# An antibody Fv at the surface of a TRASH domain protein

## The starting design and how it sits

We begin with an antibody Fv of 233 residues, modelled against a TRASH domain-containing protein from the Bacteroidota/Chlorobiota group.

Here is the target, possibly one domain of the full protein: MEVKPLNTVCPVMGNEVDPEGPTIEYNGKVYGFCCPKCAGKFESDPEKYSKNLSEDGTKFLTEIK

And here is the starting design: VH: EVQLVQSGAEVKKPGSSVKVSCKASGGSFRNDDISWVRQAPGQGLEWMGVIYLEGDIDDYAQKFQGRVTITADESTSTAYMELSSLRSEDTAVYYCARGSDYYDTDALHYWGQGTLVTVSS VL: NFMLTQPHSVSESPGKTVTISCTRSSGSFSFYYVQWYQQRPGSAPTTVIYRNDQRPSGVPDRFSGSIDSSSNSASLTISGLKTEDEADYYCQSLLRGSLQLVFGGGTKLTVL

Computed backbone of the complex, before any changes:
């Protein structure tokens, strides 16, 4: 049961991931989100947003503009 | 310099429909959602629904489900909100509002000037 | 029935500090950001705080925001009050797991 996403920080908004939120698999990793809008943004450009996270998914690497 | 310009005030009879437009300029129309929020006289802000073109998603508050339709015309950068079966309690100022690619948040950073819709018999 | 609860009104004198609270009935401000809007009479709302504690460009640093996870509440703090700050203030957050935005009932700030 590897249902749990890798990340604890949302790759889109940098907030804490709601454990009951939506998930998307990209490049062999499962990413978690707090809402459908963040999941939708990630899905449209996963390369861009996946790079916002540290490898262990615990830190947001990009400053929000 | 994002700007949202809405259509003019309307006076409507009960049972009719109204369609308010919201023309966006500046920024990217497709990449941000457009929400519609209304405010009855002397009352607070009430979210009605949203359209998000990039994700091909729309959603409506349950209160308005079945009466409201939110659409967009990407070629003119214009969003529309249509509310049907109007009642006197639908008298309100209707705002369009959008997020921002720049802030990448759930905040409504840009608001239209508002459109007064008066429903009277 | 998810709600954001604000005091109906607050008042304070020019030059002083006021705090407006916003309490979330379910879910957590740890997962869902709070935004704060200022609305002057006859005008559209404007954002004064987003992402719990961030100011958009042009908003003075005397406006600040915070959250308290233990009480599941958020606060808008305005220091150095000016008469121009007299307005209605709304908190806003996301209904858990959805696209739906929810506004608090609003707080009328009077600067006496």

HC and LC mark the binder's heavy and light chains, each numbered sequentially rather than by an antibody scheme. Every structure and outcome here is computed, and none has been confirmed by experiment.

On the heavy side, HC Asp33 forms a salt bridge with target Lys37, and HC Tyr52 leans on that same lysine. In CDR-H3, HC Asp104 pairs with target Lys41, while HC Tyr102 and HC Asp106 meet target Lys65 and Met13, respectively. On the light side, LC Phe31 rests against target Glu16, LC Arg96 against target Asp18, and LC Leu99 against target Lys37.

We compare each variant with the best design so far, which I call the reference.

## Near target Glu16, Lys37 and Lys41

We start in CDR-L1 with LC p.Phe31Gly. Predicted affinity for the target improves. The phenylalanine lies against target Glu16, whereas the glycine makes a backbone-to-backbone hydrogen bond with it, and HC Asp104 gains contact with target Val12. Removing the ring plausibly lets the main chains approach each other. This variant becomes the reference.

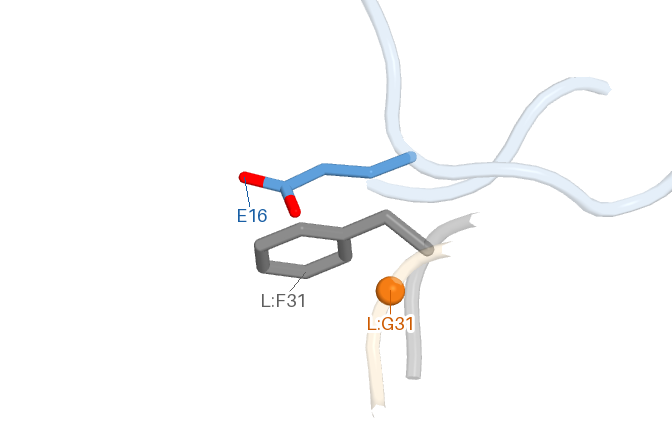
LC p.Phe31Gly beside target Glu16, with the old binder laid onto the new pose, the old side chain gray, the new residue orange and the target blue. These views use one predicted model apiece and draw its polar contacts as dashes; a bond that most other predictions lack is treated as absent in the text.

For HC p.Tyr52Glu, in CDR-H2, the computed change in binding is a large decrease. The tyrosine lies against target Lys37 and Lys41; with glutamate, the binder cannot be placed reliably. You might expect an acid to suit lysines, but their long hydrocarbon stems may prefer an aromatic face. We keep the tyrosine.

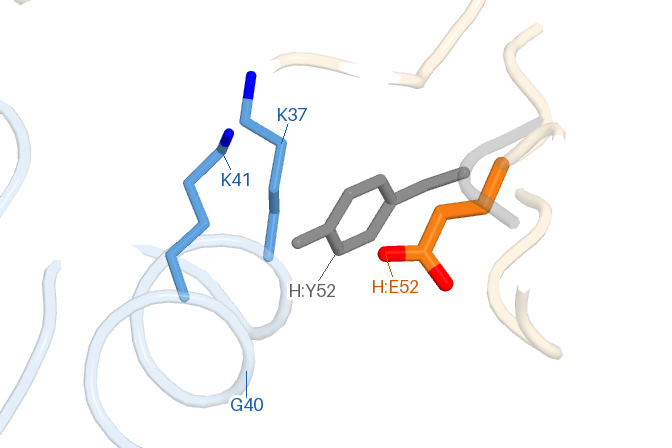
HC p.Tyr52Glu laid onto the earlier design's pose, with target Lys37, Gly40 and Lys41.

Once we make HC p.Asp104Ser in CDR-H3, the modelled interaction weakens. The aspartate pairs with target Lys41, hydrogen-bonds to target Tyr49 and touches target Val12, while serine only grazes the surface. LC Tyr33 also loses target Phe60. HC Asp32 takes over the salt bridge and HC Tyr102 bonds to the backbone of target Lys65, but apparently these do not compensate. The aspartate stays.

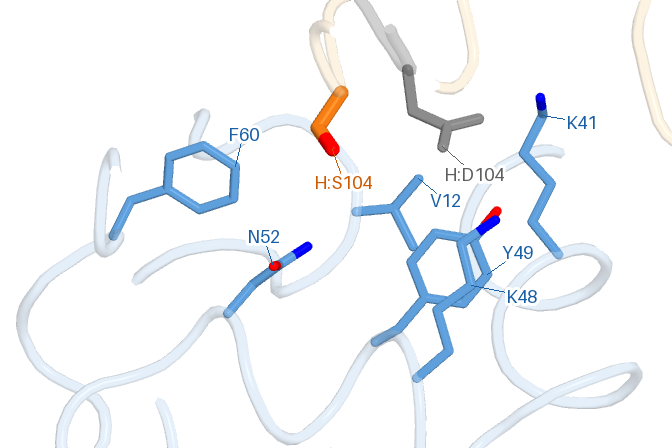
HC p.Asp104Ser among target residues including Val12, Lys41 and Tyr49.

## The light-chain loops L1 and L3

Now take LC p.Leu94Ser, in CDR-L3. Predicted affinity holds about level. The leucine only brushes target Met13, Asn15 and Cys34, and serine makes no lasting contact, so there seems to be little to lose in this exchange. The reference keeps its leucine.

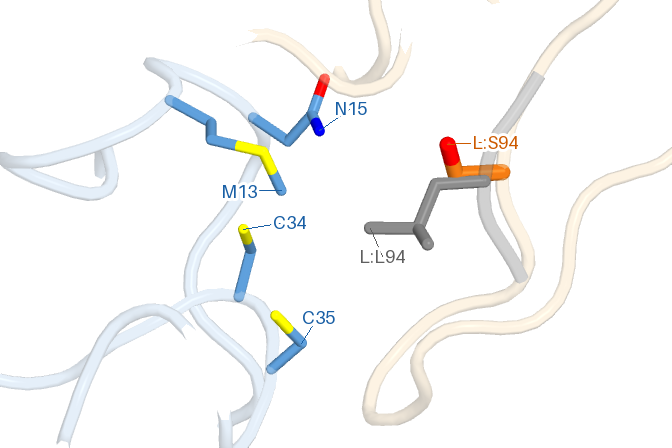
LC p.Leu94Ser with target Met13, Asn15, Cys34 and Cys35.

With LC p.Tyr32His, in CDR-L1, computed binding increases. The tyrosine sits against target Asn15 and Glu16 and hydrogen-bonds to the latter's backbone. Histidine retains only the packing against Glu16. A smaller ring may fit more comfortably, but the contacts do not explain the gain. We carry it forward alongside LC Gly31.

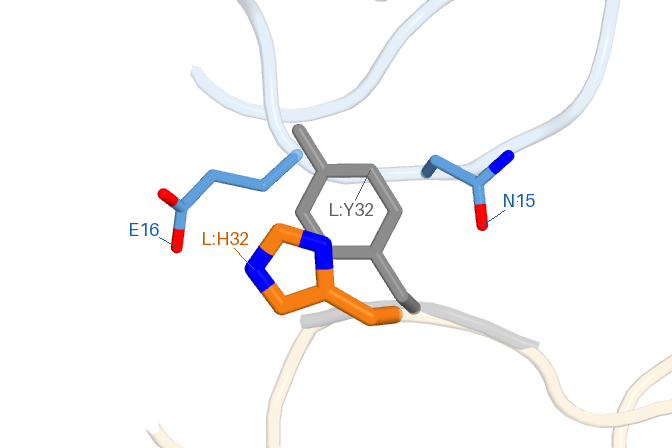
LC p.Tyr32His next to target Asn15 and Glu16.

Once LC p.Leu94Asn is in place, the predicted interaction is badly undermined. Leucine's light touches around target Met13 and Cys35 give way to a faint contact with target Asn15, and LC His32 loses its packing against target Glu16. Since the earlier reference tolerates serine here, polarity alone is an unlikely cause; perhaps asparagine specifically unsettles the neighbouring loop. We stay with leucine.

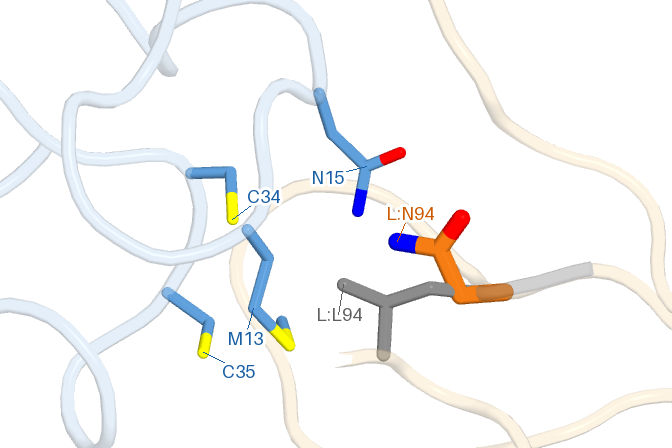
LC p.Leu94Asn with target Met13, Asn15, Cys34 and Cys35.

Next comes LC p.Phe29Ile, in CDR-L1. Expected affinity improves. Neither residue makes steady contact with the target, and elsewhere HC Asp32 loses a salt bridge to target Lys37. The contacts offer no explanation, though an indirect effect on loop shape is possible. The isoleucine joins the reference.

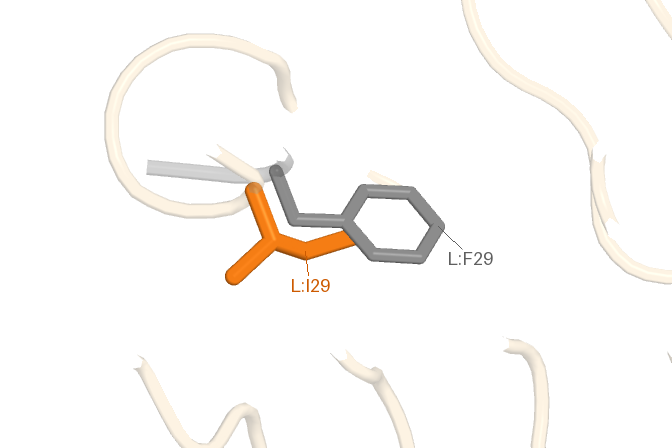
LC p.Phe29Ile, with no target residue near enough to be drawn.

For LC p.Arg96Asp, in CDR-L3, computed binding falls steeply. The arginine lies along target Glu16 and Asp18, forming a salt bridge with Glu16. Aspartate holds no stable contact, and LC Tyr33 lets go of target Glu63. The likely problem is a negative charge facing an already acidic patch. We retain the arginine.

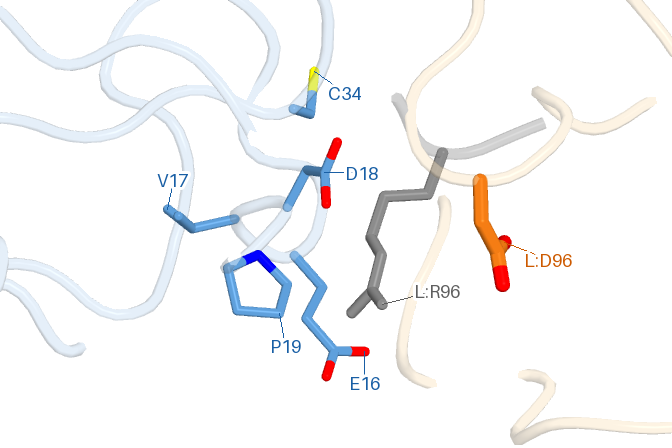
LC p.Arg96Asp with target Glu16 through Pro19, and Cys34.

## Along the target's Met13 loop and Phe60

Once HC p.Asp106Val is made in CDR-H3, the modelled interaction is much weaker. Valine still rests on target Met13, but cannot make aspartate's hydrogen bond to target Asn15. HC Asp104 also loses its bonds to target Lys41 and Tyr49, and LC Tyr33 its bond to target Glu63. The aspartate seems to steady a wider polar network, and it stays.

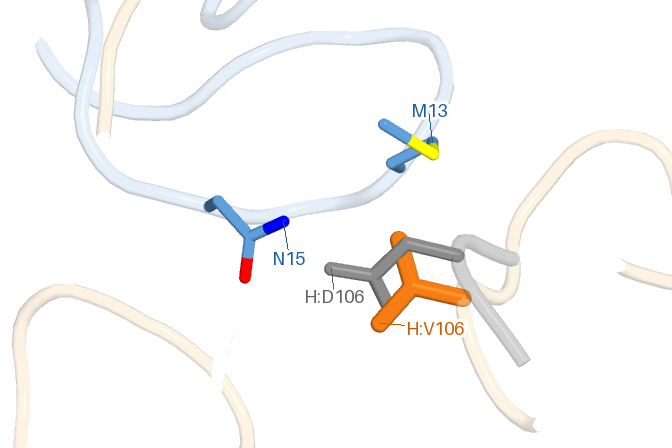
HC p.Asp106Val beside target Met13 and Asn15.

Consider LC p.Tyr33Gly, in CDR-L1. Predicted affinity worsens. The tyrosine spreads across target Met13, Gly14, Phe60 and Glu63, hydrogen-bonding to that glutamate. Glycine preserves only the backbone hydrogen bond to target Asn15. LC Arg51 gains a bond to the backbone of target Met13, apparently too little to replace the ring. The reference is unchanged.

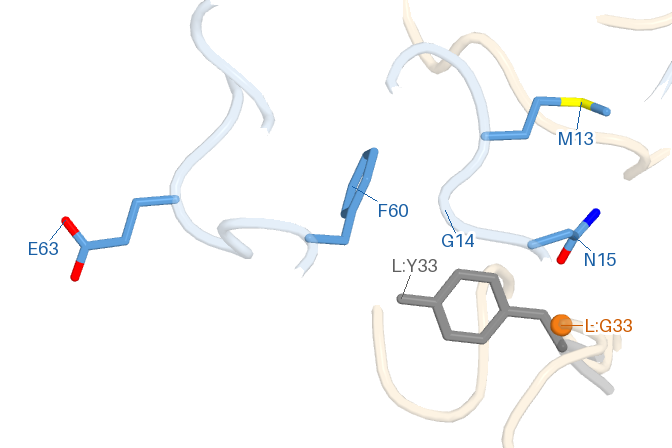
LC p.Tyr33Gly with target Met13, Gly14, Asn15, Phe60 and Glu63.

For LC p.His32Lys, next door, computed binding drops sharply. In the current reference, histidine only skims target Asn15 and Glu16, whereas lysine forms a salt bridge with Glu16. Other polar contacts appear too, but LC Tyr33 loses its packing against target Phe60 and Glu63. That may be part of the cost, and it reminds us that a new salt bridge guarantees nothing. We keep the histidine.

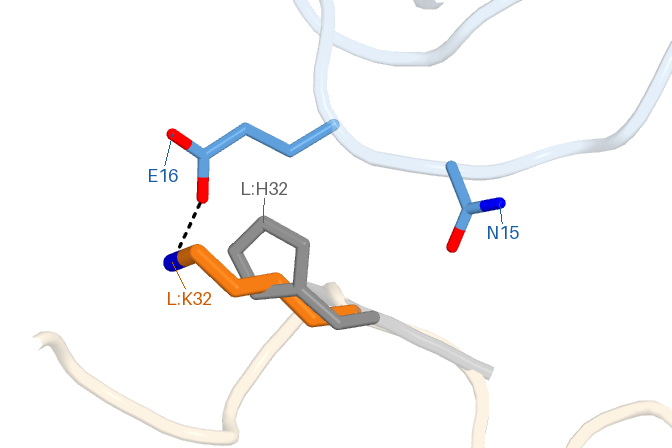
LC p.His32Lys next to target Asn15 and Glu16.

Once we introduce LC p.Arg51Tyr in CDR-L2, the predicted interaction weakens. Both side chains lie against target Phe60, but in the variant LC Tyr33 loses its hold on target Met13 and Glu63. The added ring may crowd that tyrosine out of position. The arginine remains.

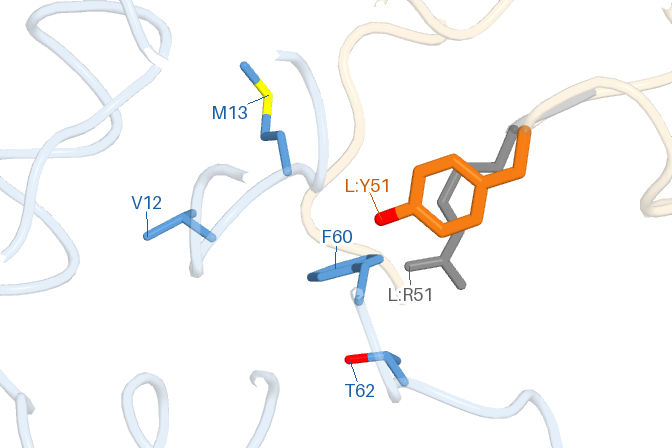
LC p.Arg51Tyr with target Val12, Met13, Phe60 and Thr62.

## CDR-L3 beside target Asp18 and Cys34

We turn to LC p.Gly97Val. Expected affinity is far worse. The glycine makes a main-chain hydrogen bond with the backbone of target Cys34, and with valine no trustworthy arrangement of the complex emerges. A branched side chain may block that close approach or strain the loop. We keep the glycine.

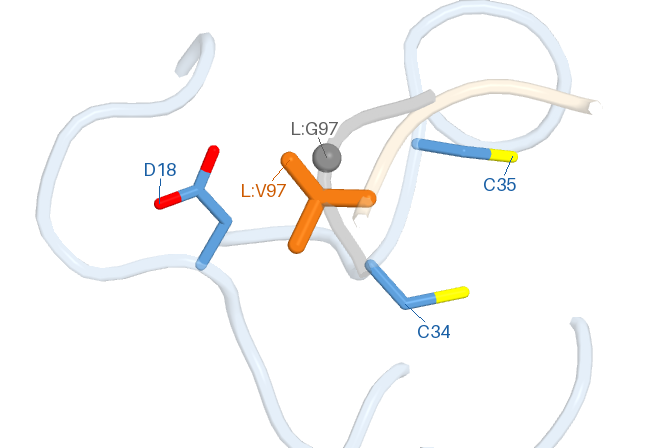
LC p.Gly97Val laid onto the earlier design's pose, with target Asp18, Cys34 and Cys35.

With LC p.Gly97His, computed binding shows a large decrease. Histidine touches and hydrogen-bonds to target Asp18, but the backbone bond to target Cys34 is gone, and LC Arg96 no longer rests on Asp18. Taken with valine, this suggests the position needs glycine's small size or flexibility. The reference stands.

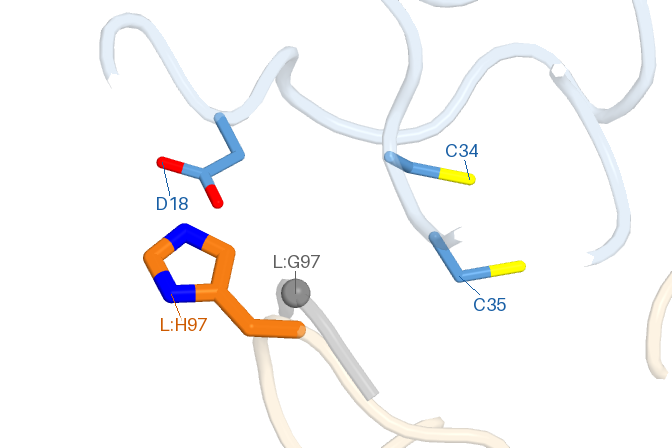
LC p.Gly97His with target Asp18, Cys34 and Cys35.

Once LC p.Arg96Ser is made, the modelled interaction is weakened. Serine gives up the salt bridge to target Glu16 and scarcely reaches the acidic patch, while HC Ile57 loses contact with target Pro36. The penalty is milder than with aspartate, consistent with removing a useful charge costing less than reversing it. The arginine stays.

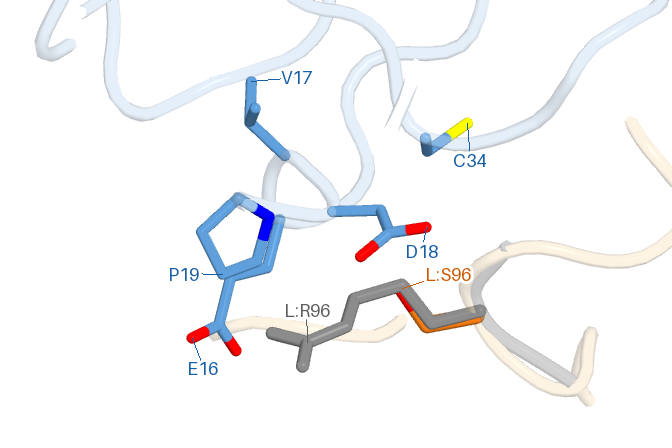
LC p.Arg96Ser with target Glu16 through Pro19, and Cys34.

## The whole interface

The best design in the series carries LC p.Phe29Ile + p.Phe31Gly + p.Tyr32His, all in CDR-L1. It is predicted to bind far better than the start, with a confidently modelled interface.

Here is its sequence: VH: EVQLVQSGAEVKKPGSSVKVSCKASGGSFRNDDISWVRQAPGQGLEWMGVIYLEGDIDDYAQKFQGRVTITADESTSTAYMELSSLRSEDTAVYYCARGSDYYDTDALHYWGQGTLVTVSS VL: NFMLTQPHSVSESPGKTVTISCTRSSGSISGHYVQWYQQRPGSAPTTVIYRNDQRPSGVPDRFSGSIDSSSNSASLTISGLKTEDEADYYCQSLLRGSLQLVFGGGTKLTVL

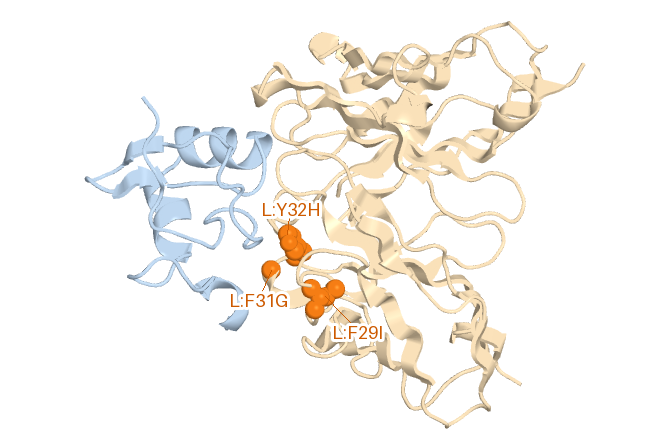
The final complex, with the target pale blue, the binder pale orange and the side chains that differ from the start as orange spheres.

So what does this target want? The predictions favor complementary charge and well-placed polar groups: HC Asp104 at target Lys41 and Tyr49, HC Asp106 at target Asn15, and LC Arg96 at target Glu16 and Asp18. They favor aromatic packing from HC Tyr52 on target Lys37, and from LC Tyr33 across target Met13, Phe60 and Glu63, with LC Arg51 alongside. HC Asp33, HC Ile57 and LC Leu99 also contact the target's Cys35 to Lys37 stretch, though no variant tests them.

Where backbones meet, at target Glu16 and Cys34, the predictions favor glycine at LC 31 and LC 97. Nearby they prefer histidine at LC 32, isoleucine at LC 29, and leucine at LC 94, where serine appears tolerable and asparagine does not. They argue against bulk at those glycines, an acid facing the acidic patch, stripping the CDR-H3 carboxylates, and mutations that pull LC Tyr33 off the target, even when they add an attractive contact of their own.